Design review: an antibody Fv against a bacterial DUF4160 domain-containing protein

The most distinctive feature of this site is a lysine on a target helix, approached by two neighboring aspartates of the antibody light chain. Around it lie greasy helix residues, a strand edge and several acidic side chains. The target is a DUF4160 domain-containing protein from Bacteria.

Target sequence: MPEVLRKQGFTFYFFSDEHLPIHIHVRKGDGEARFEFTNDGKVELKRSVNMKVSELKTAQILAEAYQDEIIDEWVKYFNK

Starting design, VH then VL: VH: QVQLVQSGAEVRKPGASVTVSCKTSGYVSRVLKAVWVRQAPGQGLEWMGVINLNNGRTYFAQKFKGRVTLTRDTSTSTVFMELSSLRSDDTAIYYCARRFVNVDDDAPLTDRVFWGQGTLVTVSS VL: DIVMTQSPLSLPVTPGEAASISCRSSQSLLLSSIIIYFDWYLQKPGQSPQLLIYLVDDRATGVPHRFSGSGSGTEFTLKISRVEAEDVGVYYCMQSSGGLTFGQGTKVEIK

The two are predicted to dock like this:
Amino acid sequence: MPEVLRKQGFTFYFFSDEHLPIHIHVRKGDGEARFEFTNDGKVELKRSVNMKVSELKTAQILAEAYQDEIIDEWVKYFNK
Amino acid sequence: QVQLVQSGAEVRKPGASVTVSCKTSGYVSRVLKAVWVRQAPGQGLEWMGVINLNNGRTYFAQKFKGRVTLTRDTSTSTVFMELSSLRSDDTAIYYCARRFVNVDDDAPLTDRVFWGQGTLVTVSS
Amino acid sequence: DIVMTQSPLSLPVTPGEAASISCRSSQSLLLSSIIIYFDWYLQKPGQSPQLLIYLVDDRATGVPHRFSGSGSGTEFTLKISRVEAEDVGVYYCMQSSGGLTFGQGTKVEIK
């Protein structure tokens, strides 16, 4: 599972066999979340487990801030 | 700290075009996009469009599609808004706003929006 | 477009009083049950707008704790627990879930 970035105690990573739409998995402690990137440049929370609302908001902001890097890494890793 | 400085007031006749510039100075950790908003006299805020500062992609409010062009010059940290086919009801103060996020690891995450001082565009015959 | 409707449009207030501003969206702003792209801005007289509250209830850096936001779905509220003279201006709600739209503004002024 390639790690894409680490910020503010969050780890952003891909699973090894991902599919479209482009998305990112986020971990902090026991918490997990998944965000999708829409064609109009928005970041949408699709799933969360054991993550506080404040943590989800921070993860959202970080995913938005690094959206272009995450998308570039997705394309490089999955060629799609 | 971060300042957005817009170009000066403009007067135009109906049918002309106008370009407003917006230059950013000061330290930024990460800058995401620039948004253009206008405010007609005595009216509220109206979104016009947005430009992604990394890849140049633009999105426009439906009302302004076909009349608004957004561009950037990354070497001068400047964004430009051009409005064409001006009408008298385009008289307004035009604002740029810029979102940035401070992602420094030793500091609290900050999510800030800074606004330029506004540019009055007057369209009159 | 998602229409944002503010109430009241004019809010005269005595300093020290609480104030409350409502904003209703024409469609639910829920993309998920937790994340809602809804903000409040203040435009003081003669100034550019400034961000007060983002993501429904998070205060922007430097915003006093007397400002608080709440809401979900289609109904959102800004509260000012004790209005000060510096709080006068026009308050706008804004959504960025579908396009980007502002409410009409609420003018808060000292009566």

That lysine is target K57, and the aspartates are VL D57 and D58. Elsewhere in the starting model, VL I34 and I35 met the apolar patch around target L56, while the VH loops covered target I61, A65 and Y66. Binder residues are numbered sequentially along each chain. Every structure here, and every gain, loss or flat result, was calculated rather than measured.

1. The first candidate carried VH D111F / VL I34V. It is predicted to boost binding relative to the start, so both substitutions were carried forward. VH D111 had rested on target I61, and F111 did the same with an aromatic ring, probably a better match for an apolar neighbor than a charged group. VL V34 only grazed target L45, V53 and L56, where I34 had sat firmly on the last two. The pair was not separated, so neither substitution can claim the gain.

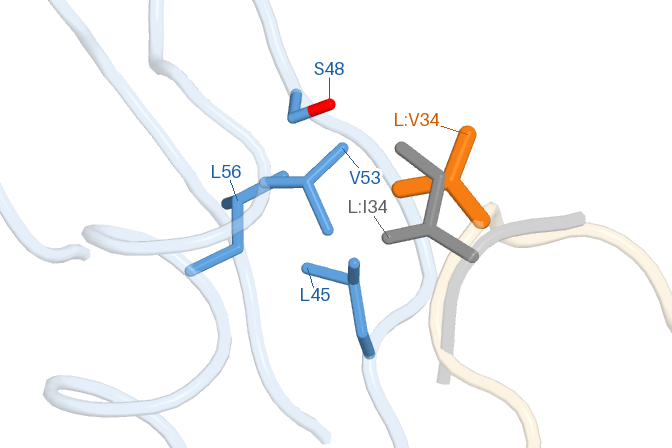
Close-up of VL I34V near target L45, S48, V53 and L56, with the old side chain gray, the new one orange and the target's residues blue. Only one of the repeated predictions is pictured each time, with dashes for its possible hydrogen bonds; the discussion ignores those that don't recur across predictions.

2. The next candidate carried VH R30I / VH R99N. It ranks lower than the running best in the computed ordering and was set aside. R30 had paired with target E69 and covered A65 and Y66; I30 touched only A65. R99 had formed a salt bridge with target E64, and N99 held no lasting contact. Losing two positive charges opposite acidic residues is a likely reason, though the shares of the two are unknown.

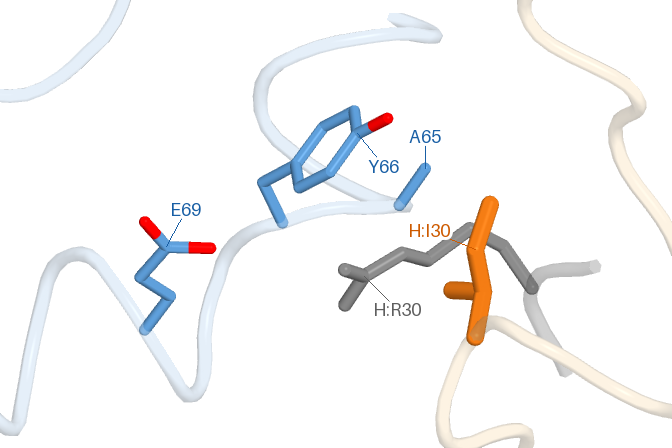
Close-up of VH R30I beside target A65, Y66 and E69.

3. This candidate carried VH N52K / VH N54D. The predicted effect is negative, and the running best stood. Both asparagines had hydrogen-bonded to target D68. K52 turned to target Q67 instead, while D54 stayed against D68 with a matching negative charge. Repulsion between those two acids probably contributed, although K52 changed at the same time.

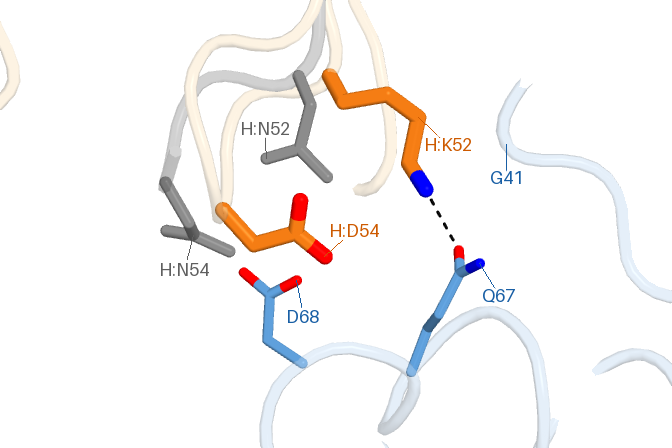
Close-up of VH N54D and N52K near target G41, Q67 and D68.

4. Here the substitutions were VL V34F / VL D58S. The candidate is expected to be a weaker binder than the running best, which was kept. D58 had formed a salt bridge with target K57; S58 kept only a hydrogen bond to it. F34 lost even the light touch of V34. Removing a negative charge beside a lysine may explain part of the drop, but the larger ring at 34 is not excluded.

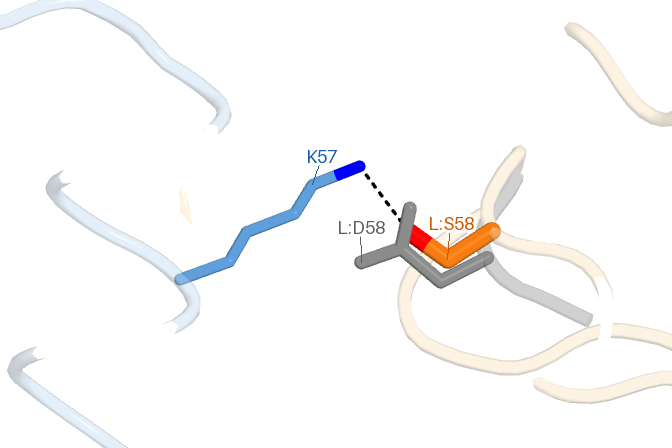
Close-up of VL D58S beside target K57.

5. The candidate paired VH V103Y / VL S97Y. It is predicted to diminish binding greatly, and neither substitution was kept. V103 had nestled among target K7, L62 and Y66, whereas Y103 made no stable contact there. VL 97 only brushed target K42 before and after. The bulk of tyrosine may not fit where valine did, an inference that the companion substitution leaves open.

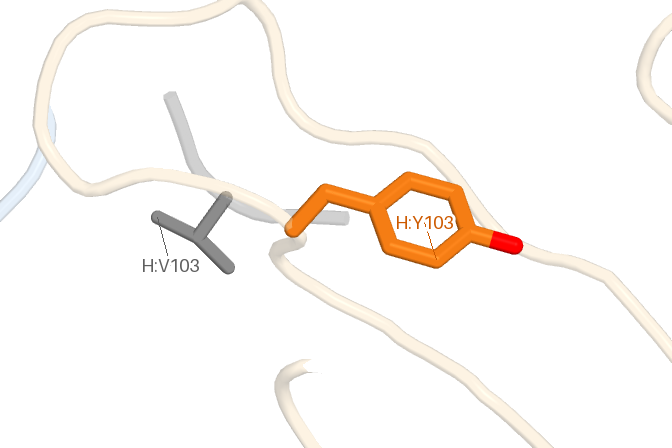
Close-up of VH V103Y with the old binder laid onto the new pose; no target residue is close enough to be drawn.

6. A single substitution, VL I35L, made up this candidate. It ranks higher than the running best by computation and replaced it. I35 had lain against target L45, L56 and Q60; L35 kept all three and added K57. The differently branched side chain, no larger than before, probably covers this mostly apolar patch more fully. Because nothing else changed, the predicted gain belongs to this position.

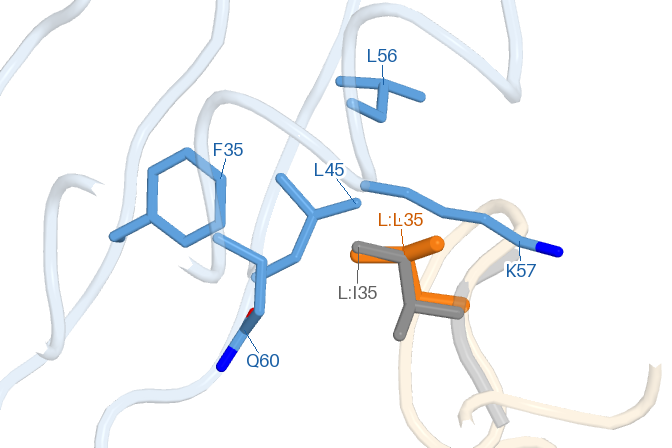
Close-up of VL I35L among target F35, L45, L56, K57 and Q60.

7. The substitutions were VH D104P / VL S32K. Modelled binding fell far below the running best, which stayed in place. The backbone of D104 had hydrogen-bonded to target Q8, and P104 lost that link, plausibly because proline's backbone has less hydrogen-bonding capacity. K32 also lost the faint touch S32 had made on target K46, another lysine. The whole predicted placement shifted, so the blame cannot be divided.

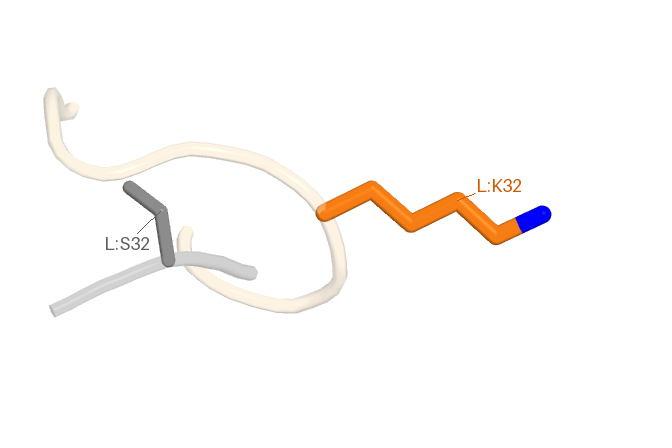
Close-up of VL S32K with the old binder laid onto the new pose; no target residue is close enough to be drawn.

8. This candidate carried VH Y59F / VL D58N. It is expected to be a weaker binder, and the running best was retained. Y59 had hydrogen-bonded to the backbone of target N39 and covered N39, D40 and G41; F59, lacking the hydroxyl, touched only D40. N58 lost both the salt bridge and the packing of D58 on target K57. Either loss could account for the result.

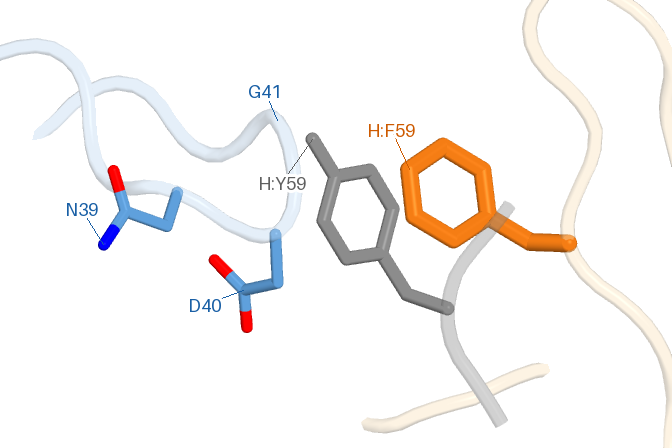
Close-up of VH Y59F near target N39, D40 and G41.

9. The pair was VH L109R / VL L35M. The predicted effect is strongly negative, so the running best remained. L109 had lain on target I61, but R109 moved to T58, and a charged group is a poor partner for an apolar isoleucine. M35 kept target K57 and Q60 while losing L45 and L56. Both changes cost apolar contact, and their effects were not isolated.

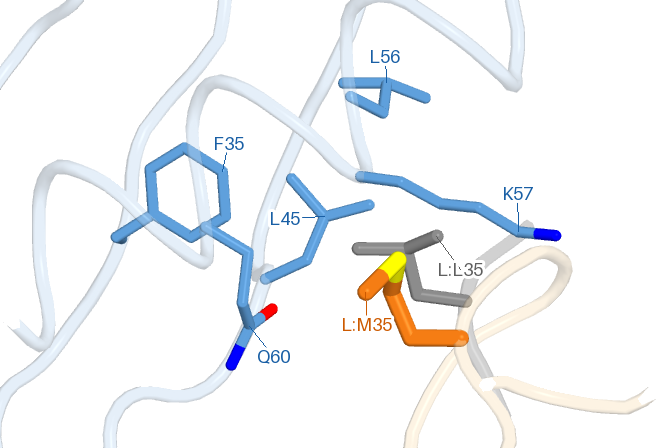
Close-up of VL L35M among target F35, L45, L56, K57 and Q60.

10. Next came VH N54Y / VL Y37D. Binding is predicted to be about unchanged, and the candidate was not carried forward. Y54 still covered target D68 but gave up the hydrogen bond of N54. D37 kept one hydrogen bond to target Q60, while the bond of Y37 to the backbone of L45 and its packing on E44 and Q60 disappeared. New VL S32 bonds to target E44 and K46 may have offset these losses.

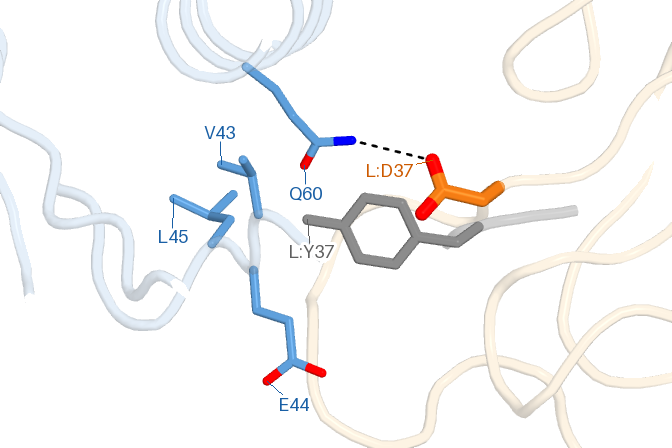
Close-up of VL Y37D near target V43, E44, L45 and Q60.

11. This candidate combined VH D104A / VL L55I. It ranks lower in the predictions, leaving the running best unchanged. A104 kept the backbone hydrogen bond to target Q8, and I55 kept both its backbone bond to K57 and its packing there. The contacts therefore do not explain the decline.

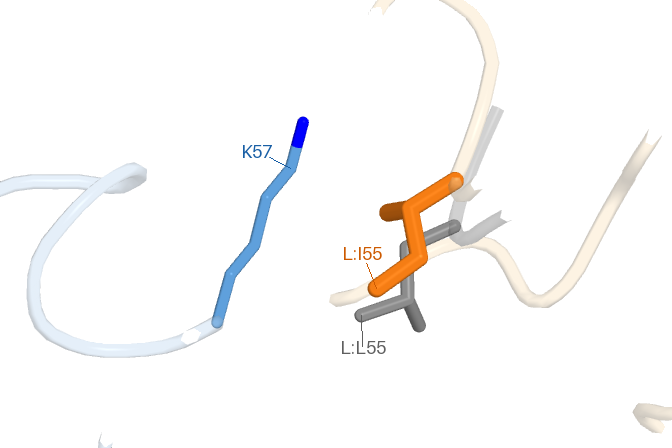
Close-up of VL L55I beside target K57.

12. VH L109P was tested alone. It is predicted to diminish binding and was not adopted. P109 actually touched more of the target than L109 had, reaching T58 and L62 as well as I61. Elsewhere, VH N52 lost its hydrogen bond to target D68 and VL L35 left L45. Proline's rigidity may have disturbed the loop, but the contacts do not prove it.

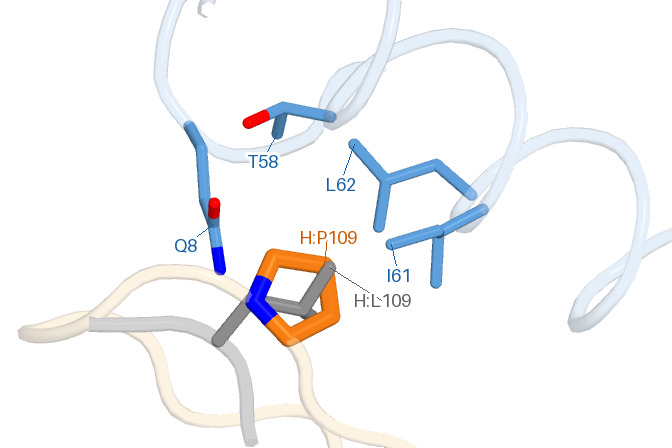
Close-up of VH L109P near target Q8, T58, I61 and L62.

13. VH V103T was the only substitution. The candidate is expected to be a weaker binder than the running best, which held its place. V103 had lain on target K7 and L62; T103 kept L62 and gained Y66, including a hydrogen bond. A polar hydroxyl may be unwelcome in this largely greasy pocket, but the contacts alone would not have foretold the loss.

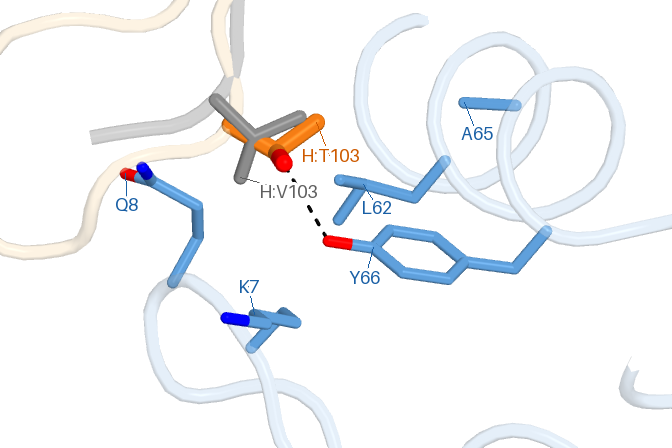
Close-up of VH V103T among target K7, Q8, L62, A65 and Y66.

14. The candidate carried VH L32N / VH D104V. Its computed binding is far weaker, and the running best was kept. L32 had covered target E64 and A65, while N32 held neither. V104 preserved the backbone hydrogen bond to target Q8. Polar asparagine is probably a poor replacement for leucine against A65, although the second substitution prevents a firm assignment.

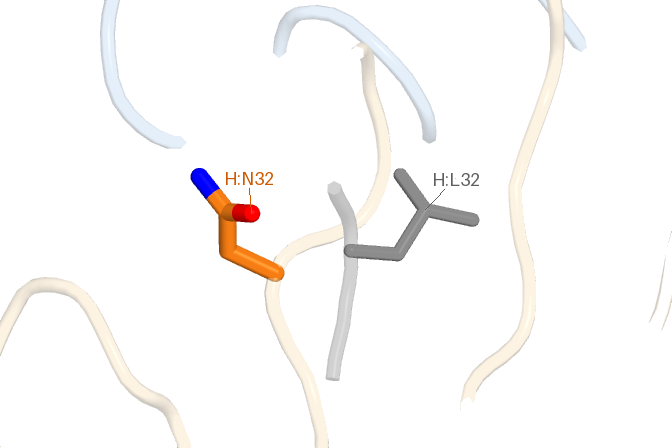
Close-up of VH L32N with the old binder laid onto the new pose; no target residue is close enough to be drawn.

15. Here VH L32V / VH L109W were combined. A large drop in binding is predicted, so neither went forward. V32 kept target A65 but lost E64. W109 held I61 and added packing and a hydrogen bond at T58, yet VL L35 came away from L45 and L56. Tryptophan's bulk may have pushed the light chain off its patch, which remains an inference.

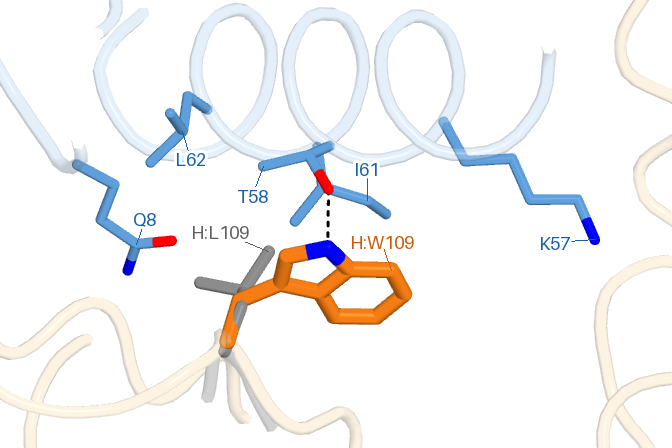
Close-up of VH L109W among target Q8, K57, T58, I61 and L62.

16. The substitutions were VH R30P / VL L100R. The candidate is predicted to boost binding greatly and became the running best. P30 still covered target A65 and Y66 but lost R30's salt bridge to E69. L100 had touched nothing, whereas R100 formed a salt bridge with target D40 and lay along K42 despite the like charge. The new pairing of opposite charges is a plausible source of the gain, but P30's share is unknown.

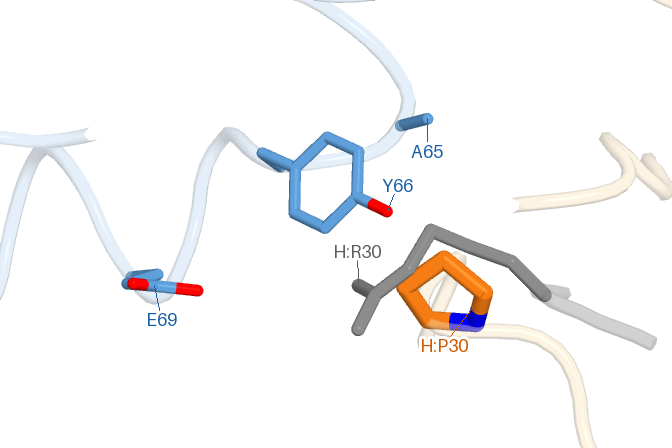
Close-up of VH R30P beside target A65, Y66 and E69.

17. The last candidate joined VH L109P / VL Y37R. It ranks lower than the running best by prediction and was not carried forward. P109 again reached target T58, I61 and L62. R37 gained a salt bridge with target E64 but gave up Y37's contacts with E44, L45 and Q60. Since L109P had already looked unfavorable alone, the effect of Y37R cannot be read separately.

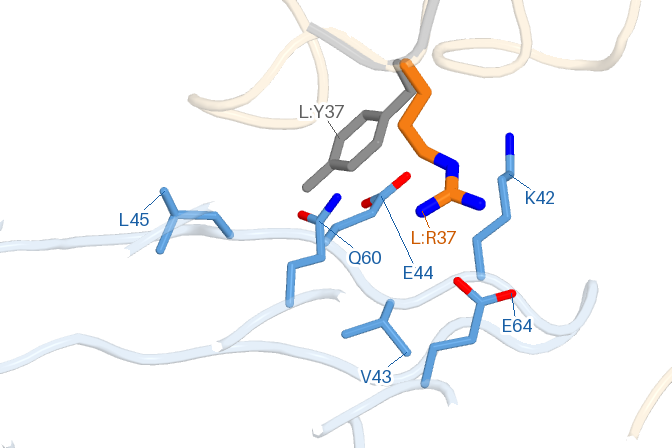
Close-up of VL Y37R near target K42, V43, E44, L45, Q60 and E64.

The overall best was the candidate from trial 16, predicted to bind far more strongly than the start. It carried VH R30P and D111F with VL I34V, I35L and L100R.

Final design, VH then VL: VH: QVQLVQSGAEVRKPGASVTVSCKTSGYVSPVLKAVWVRQAPGQGLEWMGVINLNNGRTYFAQKFKGRVTLTRDTSTSTVFMELSSLRSDDTAIYYCARRFVNVDDDAPLTFRVFWGQGTLVTVSS VL: DIVMTQSPLSLPVTPGEAASISCRSSQSLLLSSVLIYFDWYLQKPGQSPQLLIYLVDDRATGVPHRFSGSGSGTEFTLKISRVEAEDVGVYYCMQSSGGRTFGQGTKVEIK

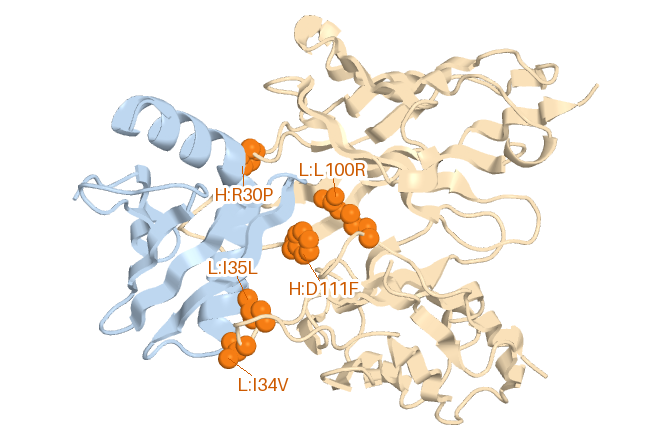
The whole final complex, target pale blue and binder pale orange, with the side chains that differ from the start as orange spheres.

What this target wants from a binder

The predictions favor a greasy center with charges matched around it. The clearest lessons come from single substitutions: leucine over isoleucine at VL 35, against target L45, L56, K57 and Q60; leucine over proline at VH 109, near I61; and valine over threonine at VH 103, near L62 and Y66. Arginine or tryptophan at VH 109 and tyrosine at VH 103 also appeared in weaker candidates, but always with a partner. An apolar side chain at VH 32, ideally leucine, and phenylalanine at VH 111 fit the same picture with less certainty.

Around that center, the predictions favor acids at VL 57 and 58 facing target K57, arginine at VH 99 facing E64, and arginine at VL 100 facing D40. Position 57 was never varied, and the other three were tested only in pairs. A negative charge at VH 54, beside target D68, is best avoided, as is proline at VH 104, where the backbone meets Q8. More contacts did not reliably mean a better prediction, so a new substitution should also leave its neighbors in place.